# Shaping a nanobody against a bacterial isomerase

The target is 5-carboxymethyl-2-hydroxymuconate isomerase from Budvicia aquatica.

Target sequence: MPHIHISFTPNLPAQDNLETFALNLHHAISPVVASGVENFKSYILPLNRIVFGSNDKEKALLRIDIRMYAGRSDEVKQQVAEIIINEAKKLFTDASCTTPTEISVEVRDIEKENSHSALIND

Starting nanobody, numbered sequentially along the chain: EVQLVESGGGLVQPGGSLRLSCAASGGISSKSWMGWFRQAPGKEREFVAAIILKTGYKAYADSVKGRFTISADNSKNTAYLQMNSLKPEDTAVYYCAKNGKSGDVDWGQGTLVTVSS

Computed backbone of the complex, before any changes:
Amino acid sequence: MPHIHISFTPNLPAQDNLETFALNLHHAISPVVASGVENFKSYILPLNRIVFGSNDKEKALLRIDIRMYAGRSDEVKQQVAEIIINEAKKLFTDASCTTPTEISVEVRDIEKENSHSALIND
Amino acid sequence: EVQLVESGGGLVQPGGSLRLSCAASGGISSKSWMGWFRQAPGKEREFVAAIILKTGYKAYADSVKGRFTISADNSKNTAYLQMNSLKPEDTAVYYCAKNGKSGDVDWGQGTLVTVSS
């Protein structure tokens, strides 16, 4: 059951496109991890503030954390990270996107026995 | 209930080509993917290629980019894998797969591809 947390700073260019970005990730990642598309959930999380290092330069951050059930190889996890980076870069191809932006990606495991869910009114 | 039937495997020399086919019997959702995985002896099953049927978006493992091409014929519920410039390390059982019900994956029985001199 993949969960994707998409955190971004208020100055992120192209932030109106993050819902489409999330849907693109669902489609691109699902076959690579051998999971159905409907298992994917993305959470778009606006951040109020950010502090970078010594806090002396303005830049934007797009942070993507994906969590998937354990058992996938390092090669699969690296491929997932590469997909996310490449899809994220597409957000900023417009020449009007000039704010320095850091894209950061982490791929994590979920222990299946610690994950529980229920459907309401199903 | 959905059956995936692979065909097109065989023995081929290095540098040769094969085309794999996978027919699905139960119809395919336009939002689902079809794809190919492979498993060499003593190794884990690995992703090879997939296509999103609605959008035509295609994904490939790095080891096959530029050599393999995935396509689909939605009217026939069939996906194809054109494998060119085959190498001995491509030797494996190739499994067709699709996005199944409730997030499961449906698997075919596999077709053997052997690349050897």
């Amino acid at each position: 059951m993949p969960h994707i947390h998409i955190s971004f700073t208020p100055n992120l260019p192209a932030q109106d496109n993050l819902e489409t970005f999330a849907l693109n990730l669902h489609h691109a990642i699902s076959p690579v991890v051998a999971s159905g598309v409907e298992n994917f959930k993305s959470y778009i999380l606006p951040l109020n503030r950010i502090v970078f290092g010594s806090n002396d330069k303005e830049k934007a951050l797009l942070r993507i954390d994906i969590r998937m059930y354990a058992g996938r190889s390092d090669e699969v996890k690296q491929q997932v990270a590469e997909i996310i980076i490449n899809e994220a870069k597409k957000l900023f191809t417009d020449a009007s996107c000039t704010t320095p932006t850091e894209i950061s990606v982490e791929v994590r495991d979920i222990e299946k026995e610690n994950s529980h869910s229920a459907l309401i009114n199903d | 209930e959905v059956q995936l039937v692979e065909s097109g495997g065989g023995l081929v020399q290095p540098g040769g080509s094969l085309r794999l086919s996978c027919a699905a019997s139960g119809g395919i959702s336009s939002k689902s993917w079809m794809g190919w995985f492979r498993q060499a002896p003593g190794k884990e099953r690995e992703f090879v290629a997939a296509i999103i049927l609605k959008t035509g978006y295609k994904a490939y493992a790095d080891s096959v980019k530029g050599r393999f091409t995935i396509s689909a014929d939605n009217s026939k519920n069939t996906a194809y894998l054109q494998m060119n410039s085959l190498k001995p390390e491509d030797t494996a059982v190739y499994y067709c797969a699709k996005n199944g019900k409730s997030g499961d994956v449906d698997w075919g029985q596999g077709t053997l591809v052997t690349v050897s001199s």

Every structure here is computed, and every verdict on binding is a prediction drawn from a modelled interface rather than a measurement.

## CDR3 and CDR1 along the target's 30–39 stretch

The binder's Gly100 grazes target Glu38, and its Val105 rests on target Ala34 and Ser35. What happens to binding when the binder carries G100F and V105I?

Result: Binding probably deteriorates. The model finds no convincing placement for this variant. Both swaps add bulk and may crowd CDR3, but neither can be blamed alone.

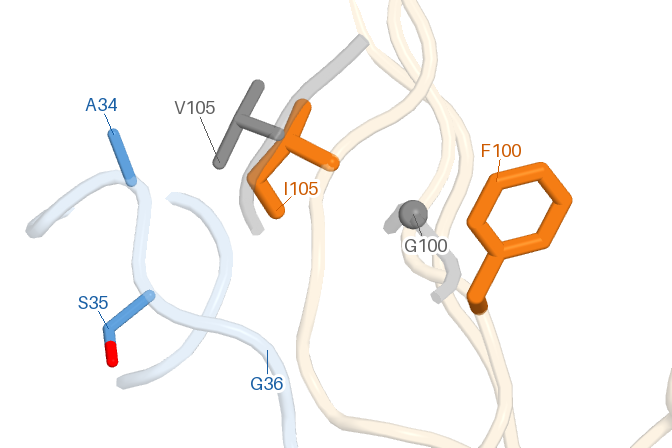
G100F and V105I with target Ala34, Ser35 and Gly36, showing old side chains in gray, new ones in orange and target residues in blue. Each close-up shows one of several predicted models, with close polar atoms joined by dashes; the text counts only contacts that most of the models share.

The binder's Trp33 lies against target Ser30, Pro31 and Ala34 and hydrogen-bonds to the backbone of Ser35. Is W33Q likely to strengthen binding?

Result: No, it probably weakens it, and the pose becomes uncertain. Glutamine can donate a hydrogen bond, but it lacks the broad ring that seems to suit these small target residues.

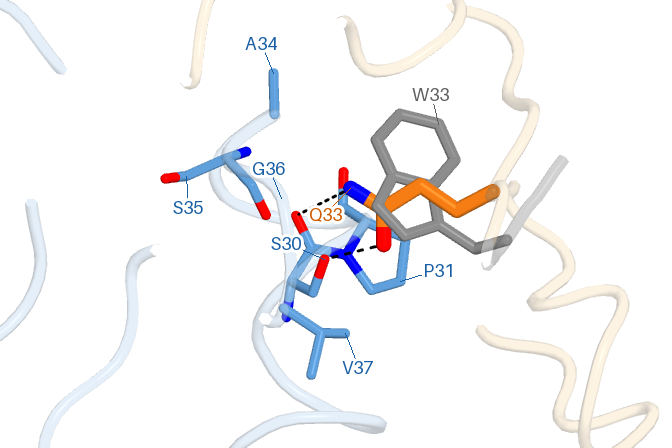
W33Q with the target stretch from Ser30 to Val37.

Next door, the binder's Ser32 makes no lasting contact with the target. Would you keep the S32G variant or drop it?

Result: Keep it; predicted binding improves, making this the running best. Gly32 only brushes target Val37, too little to explain the gain. Glycine's flexibility may help CDR1 settle.

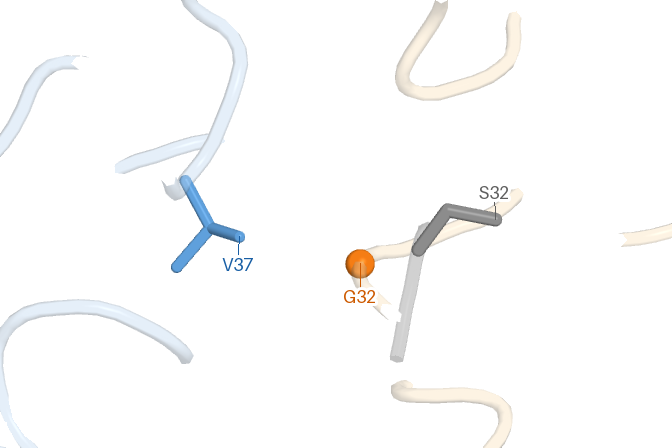
S32G with target Val37.

With Gly32 in place, the binder's Trp33 touches target Ser30 and Pro31 and hydrogen-bonds to Ser30 and the Ser35 backbone. Would W33Q help or hurt the interaction now?

Result: Hurt, and badly, in the prediction. Again no reliable pose emerges, so the neighbouring glycine apparently does not make the ring dispensable.

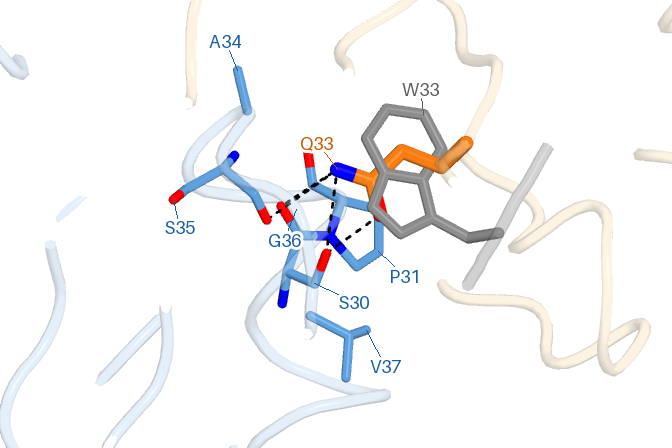
W33Q with target Ser30, Pro31, Ala34 and Ser35.

## CDR2 at the helix, CDR3 near Gly36

The binder's Ile52 leans on target His27. Its Asn99 sits against target Gly36 and hydrogen-bonds to Glu38 and the Val37 backbone. What happens to binding with I52V and N99R?

Result: Binding probably deteriorates sharply, and the binder has no dependable placement. Valine may fall short of His27, or arginine may be too long for the space beside Gly36. This variant cannot separate the two.

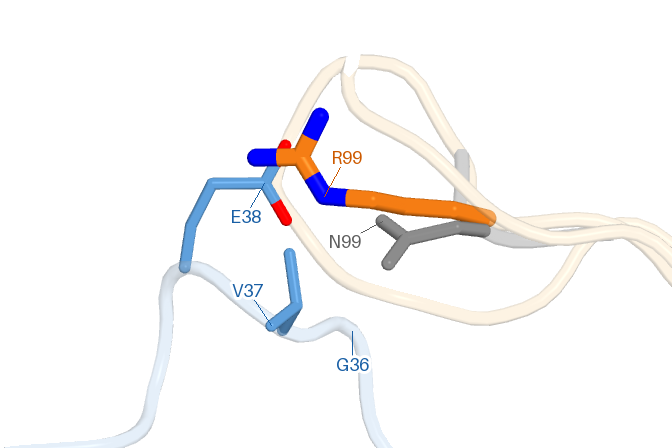
N99R, laid onto the earlier design's pose, with target Gly36, Val37 and Glu38.

The binder's Gly100 and Ser102 lightly touch target Glu38 and Asn39, respectively. Are G100D and S102D together likely to strengthen binding?

Result: No, they probably weaken it. Asp100 makes no consistent contact, Asp102 only skims Asn39, and the binder's Asn99 loses its hydrogen bond to the Val37 backbone. Two added negative charges near Glu38 could be unsettling the loop.

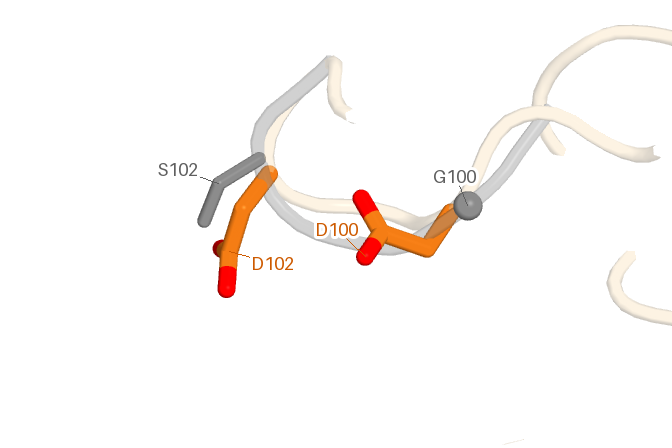
G100D and S102D, with no target residue close enough to be drawn.

The binder still has Ile52 against target His27 and Gly100 just reaching target Glu38. Would you keep or drop a variant with I52Y and G100R?

Result: Keep it; binding is predicted to improve, and both swaps join the running best. Tyr52 lies against target His27 and Pro31 and hydrogen-bonds to the His27 backbone, while Arg100 finds no steady partner. That points to the tyrosine, though the pair leaves it unproven.

Other contacts shift too. The binder's Phe47 gains target Gln79, and its Tyr57 moves from target Ala28 to His27. Binder Trp33 loses its bond to Ser35, binder Asn99 eases off Gly36, and binder Glu46 approaches the like-charged target Glu75.

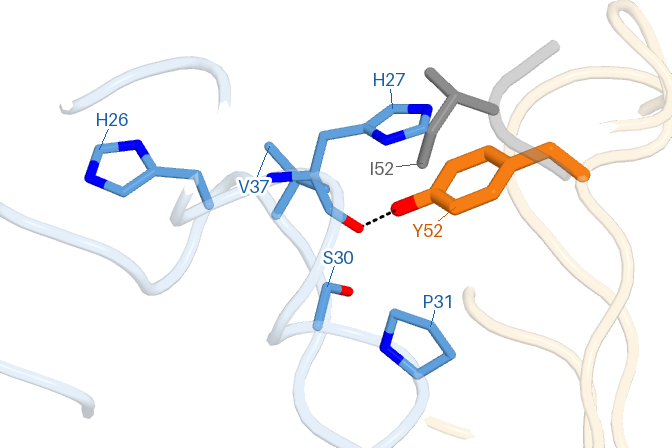
I52Y with target His26, His27, Ser30, Pro31 and Val37.

The binder's Tyr52 now spans target His27 and Pro31. Would Y52G help or hurt the interaction?

Result: Hurt, by a large predicted margin, with no trustworthy pose. Glycine removes both ring and hydroxyl, which suggests that this side chain supplies an important grip on the helix.

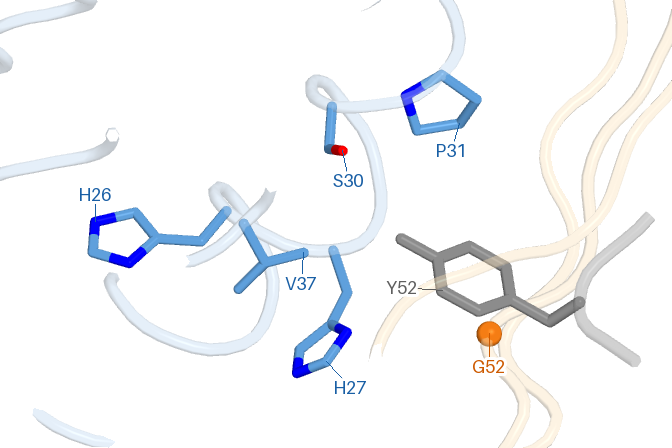
Y52G with target His27, Pro31 and their neighbours.

The binder's Lys31 has no stable target contact, and its Asn99 now only grazes target Gly36. What happens to binding with K31T and N99E?

Result: Binding probably improves, and this becomes the running best. Glu99 fits against Gly36 and hydrogen-bonds to the Val37 backbone, while Thr31 stays unengaged. A hydrogen bond from binder Ser63 to target Glu75 disappears. Glutamate's extra length may let it reach a backbone NH that asparagine was missing, though K31T could contribute indirectly.

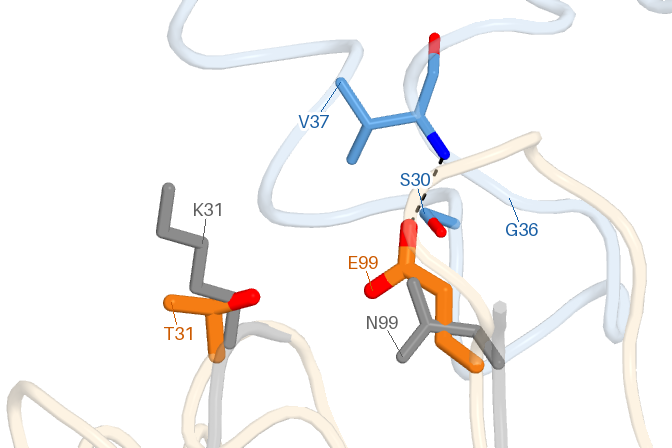
N99E and K31T with target Ser30, Gly36 and Val37.

## The side chains around Pro31 and His27

In the running best, Trp33 covers target Ser30, Pro31 and Ala34 and hydrogen-bonds to Ser30. Is W33I likely to strengthen binding?

Result: No, it probably weakens it greatly. The model cannot place the variant with confidence. Isoleucine is hydrophobic, but it offers neither a flat face nor a hydrogen-bond donor.

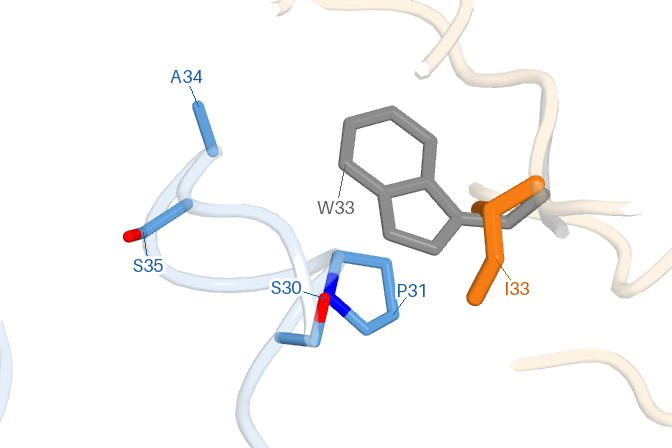
W33I, laid onto the earlier design's pose, with target Ser30, Pro31, Ala34 and Ser35.

The binder's Tyr52 keeps its contacts with target His27 and Pro31. With Thr31 and Glu99 now in the binder, would you keep a Y52G variant or drop it?

Result: Drop it; predicted binding again suffers heavily, and the pose is unresolved. The contacts made by Glu99 apparently cannot make up for an empty position 52.

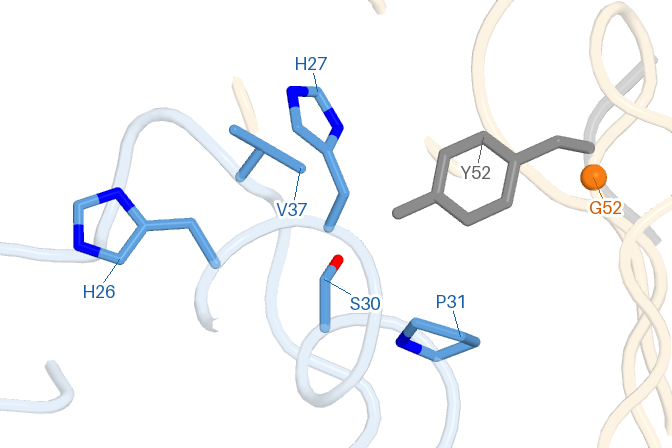
Y52G with target His26, His27, Ser30, Pro31 and Val37.

The binder's Ile28 makes no regular target contact, whereas its Tyr52 touches target Pro31 and bonds to the His27 backbone. Would I28T with Y52I help or hurt?

Result: Hurt, severely, according to the model, which settles on no clear pose. Isoleucine gives up the tyrosine's hydrogen bond and reach. Yet earlier designs docked with Ile52, so I28T or the other accumulated swaps may share responsibility.

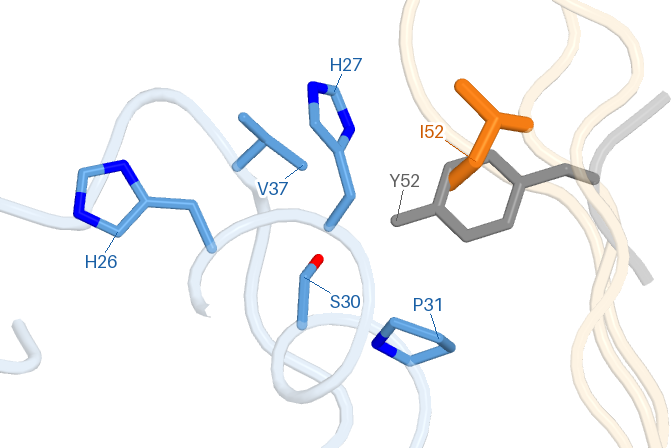
Y52I with target His27, Pro31 and nearby residues.

The binder's Tyr57 rests on target His27, and its Glu99 contacts target Gly36 and bonds to the Val37 backbone. What happens to binding with Y57L and E99I?

Result: Binding probably deteriorates a great deal, with no credible pose. Leucine removes an aromatic partner for the histidine, and isoleucine's side chain cannot hydrogen-bond. Either loss could matter.

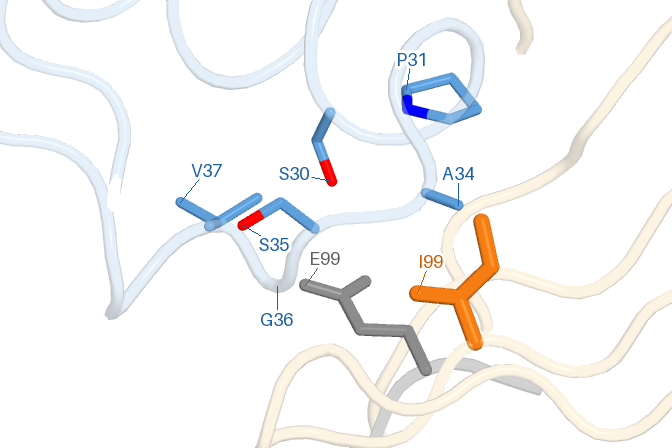
E99I with the target stretch from Ser30 to Val37.

The binder's Trp33 still bonds to target Ser30 and covers Pro31 and Ala34. Is W33L likely to strengthen binding?

Result: No, it probably weakens it markedly, and the placement is again doubtful. Polar glutamine and two aliphatic residues all fall short, suggesting that the site favors tryptophan's combination of size, flatness and a ring NH.

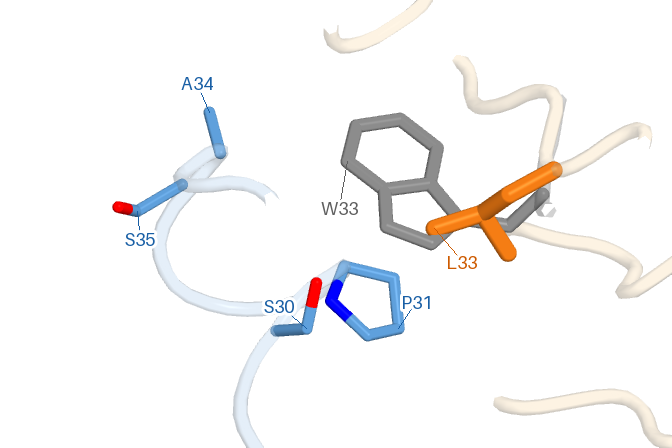
W33L, laid onto the earlier design's pose, with target Ser30, Pro31, Ala34 and Ser35.

## CDR3 beside Asn39, and the CDR2 contact

The binder's Gly103 uses its backbone to hydrogen-bond with the backbone of target Gly36 and with Asn39. Would you keep the G103F variant or drop it?

Result: Drop it; predicted binding suffers greatly. Phe103 keeps the bond to Asn39 and lies against that residue, but the bond to Gly36 is gone. Glycine probably allows a close backbone approach that a bulky side chain prevents.

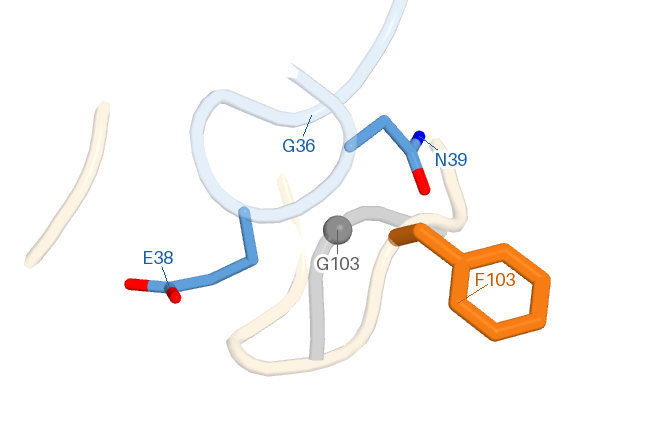
G103F with target Gly36, Glu38 and Asn39.

The binder's Tyr52 touches target His27 and Pro31, and its Ser102 skims target Glu38 and Asn39. Would Y52H with S102A help or hurt?

Result: Hurt, substantially, in the prediction. His52 keeps the contact and backbone bond with His27 but misses Pro31, and Ala102 grazes only Asn39. Binder Trp33 regains its bond to the Ser35 backbone and binder Tyr57 touches target Ala28 again, without rescuing the variant. The smaller ring's loss of Pro31 is a plausible cause, although S102A may also count.

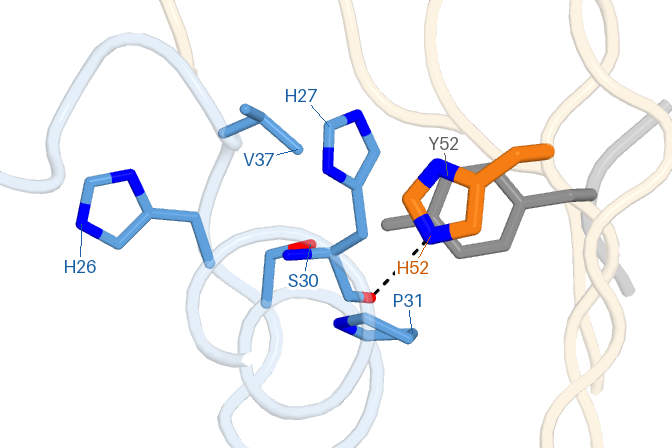
Y52H with target His26, His27, Ser30, Pro31 and Val37.

## What this target wants from a binder

The best design overall carries K31T, S32G, I52Y, N99E and G100R. It has a confidently modelled interface and is predicted to bind far better than the starting nanobody.

Final sequence: EVQLVESGGGLVQPGGSLRLSCAASGGISSTGWMGWFRQAPGKEREFVAAIYLKTGYKAYADSVKGRFTISADNSKNTAYLQMNSLKPEDTAVYYCAKERKSGDVDWGQGTLVTVSS

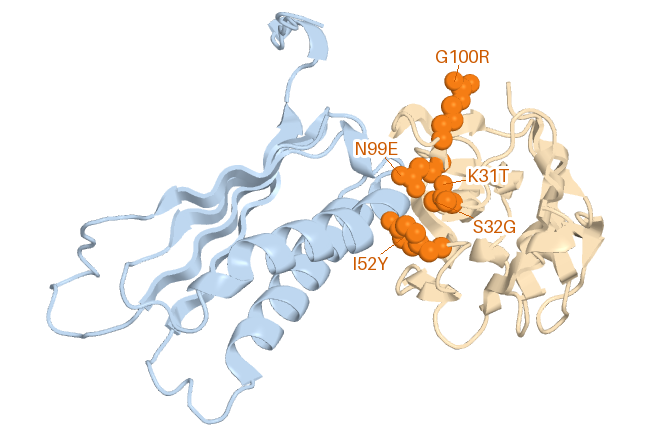
The final complex, with the target in pale blue, the binder in pale orange and the side chains that differ from the start as orange spheres.

The predictions favor large aromatic side chains with hydrogen-bond donors against the target's helix: binder Trp33 over Ser30, Pro31 and Ala34, and binder Tyr52 across His27 and Pro31. The binder's Tyr57 adds to the His27 contact, while its Phe37, Phe47, Ala50 and Trp107 supply further packing around target Pro31, Val32 and Ala34.

Along the target's Gly36 to Asn39, the predictions favor hydrogen bonds involving backbone atoms. That means a polar acceptor such as glutamate at binder position 99 to meet Val37, and glycine at 103 to meet Gly36 and Asn39. Glycine is also preferred to serine at binder position 32. Thr31 and Arg100 arrive in paired swaps and make no steady contact, so their own value is unknown.

The predictions argue most clearly against shrinking the binder's Trp33, stripping the side chain from 52 or adding bulk at 103. On the weaker evidence of paired swaps, they also discourage arginine or isoleucine at 99, aspartates at both 100 and 102, and extra hydrophobic bulk at 100 and 105.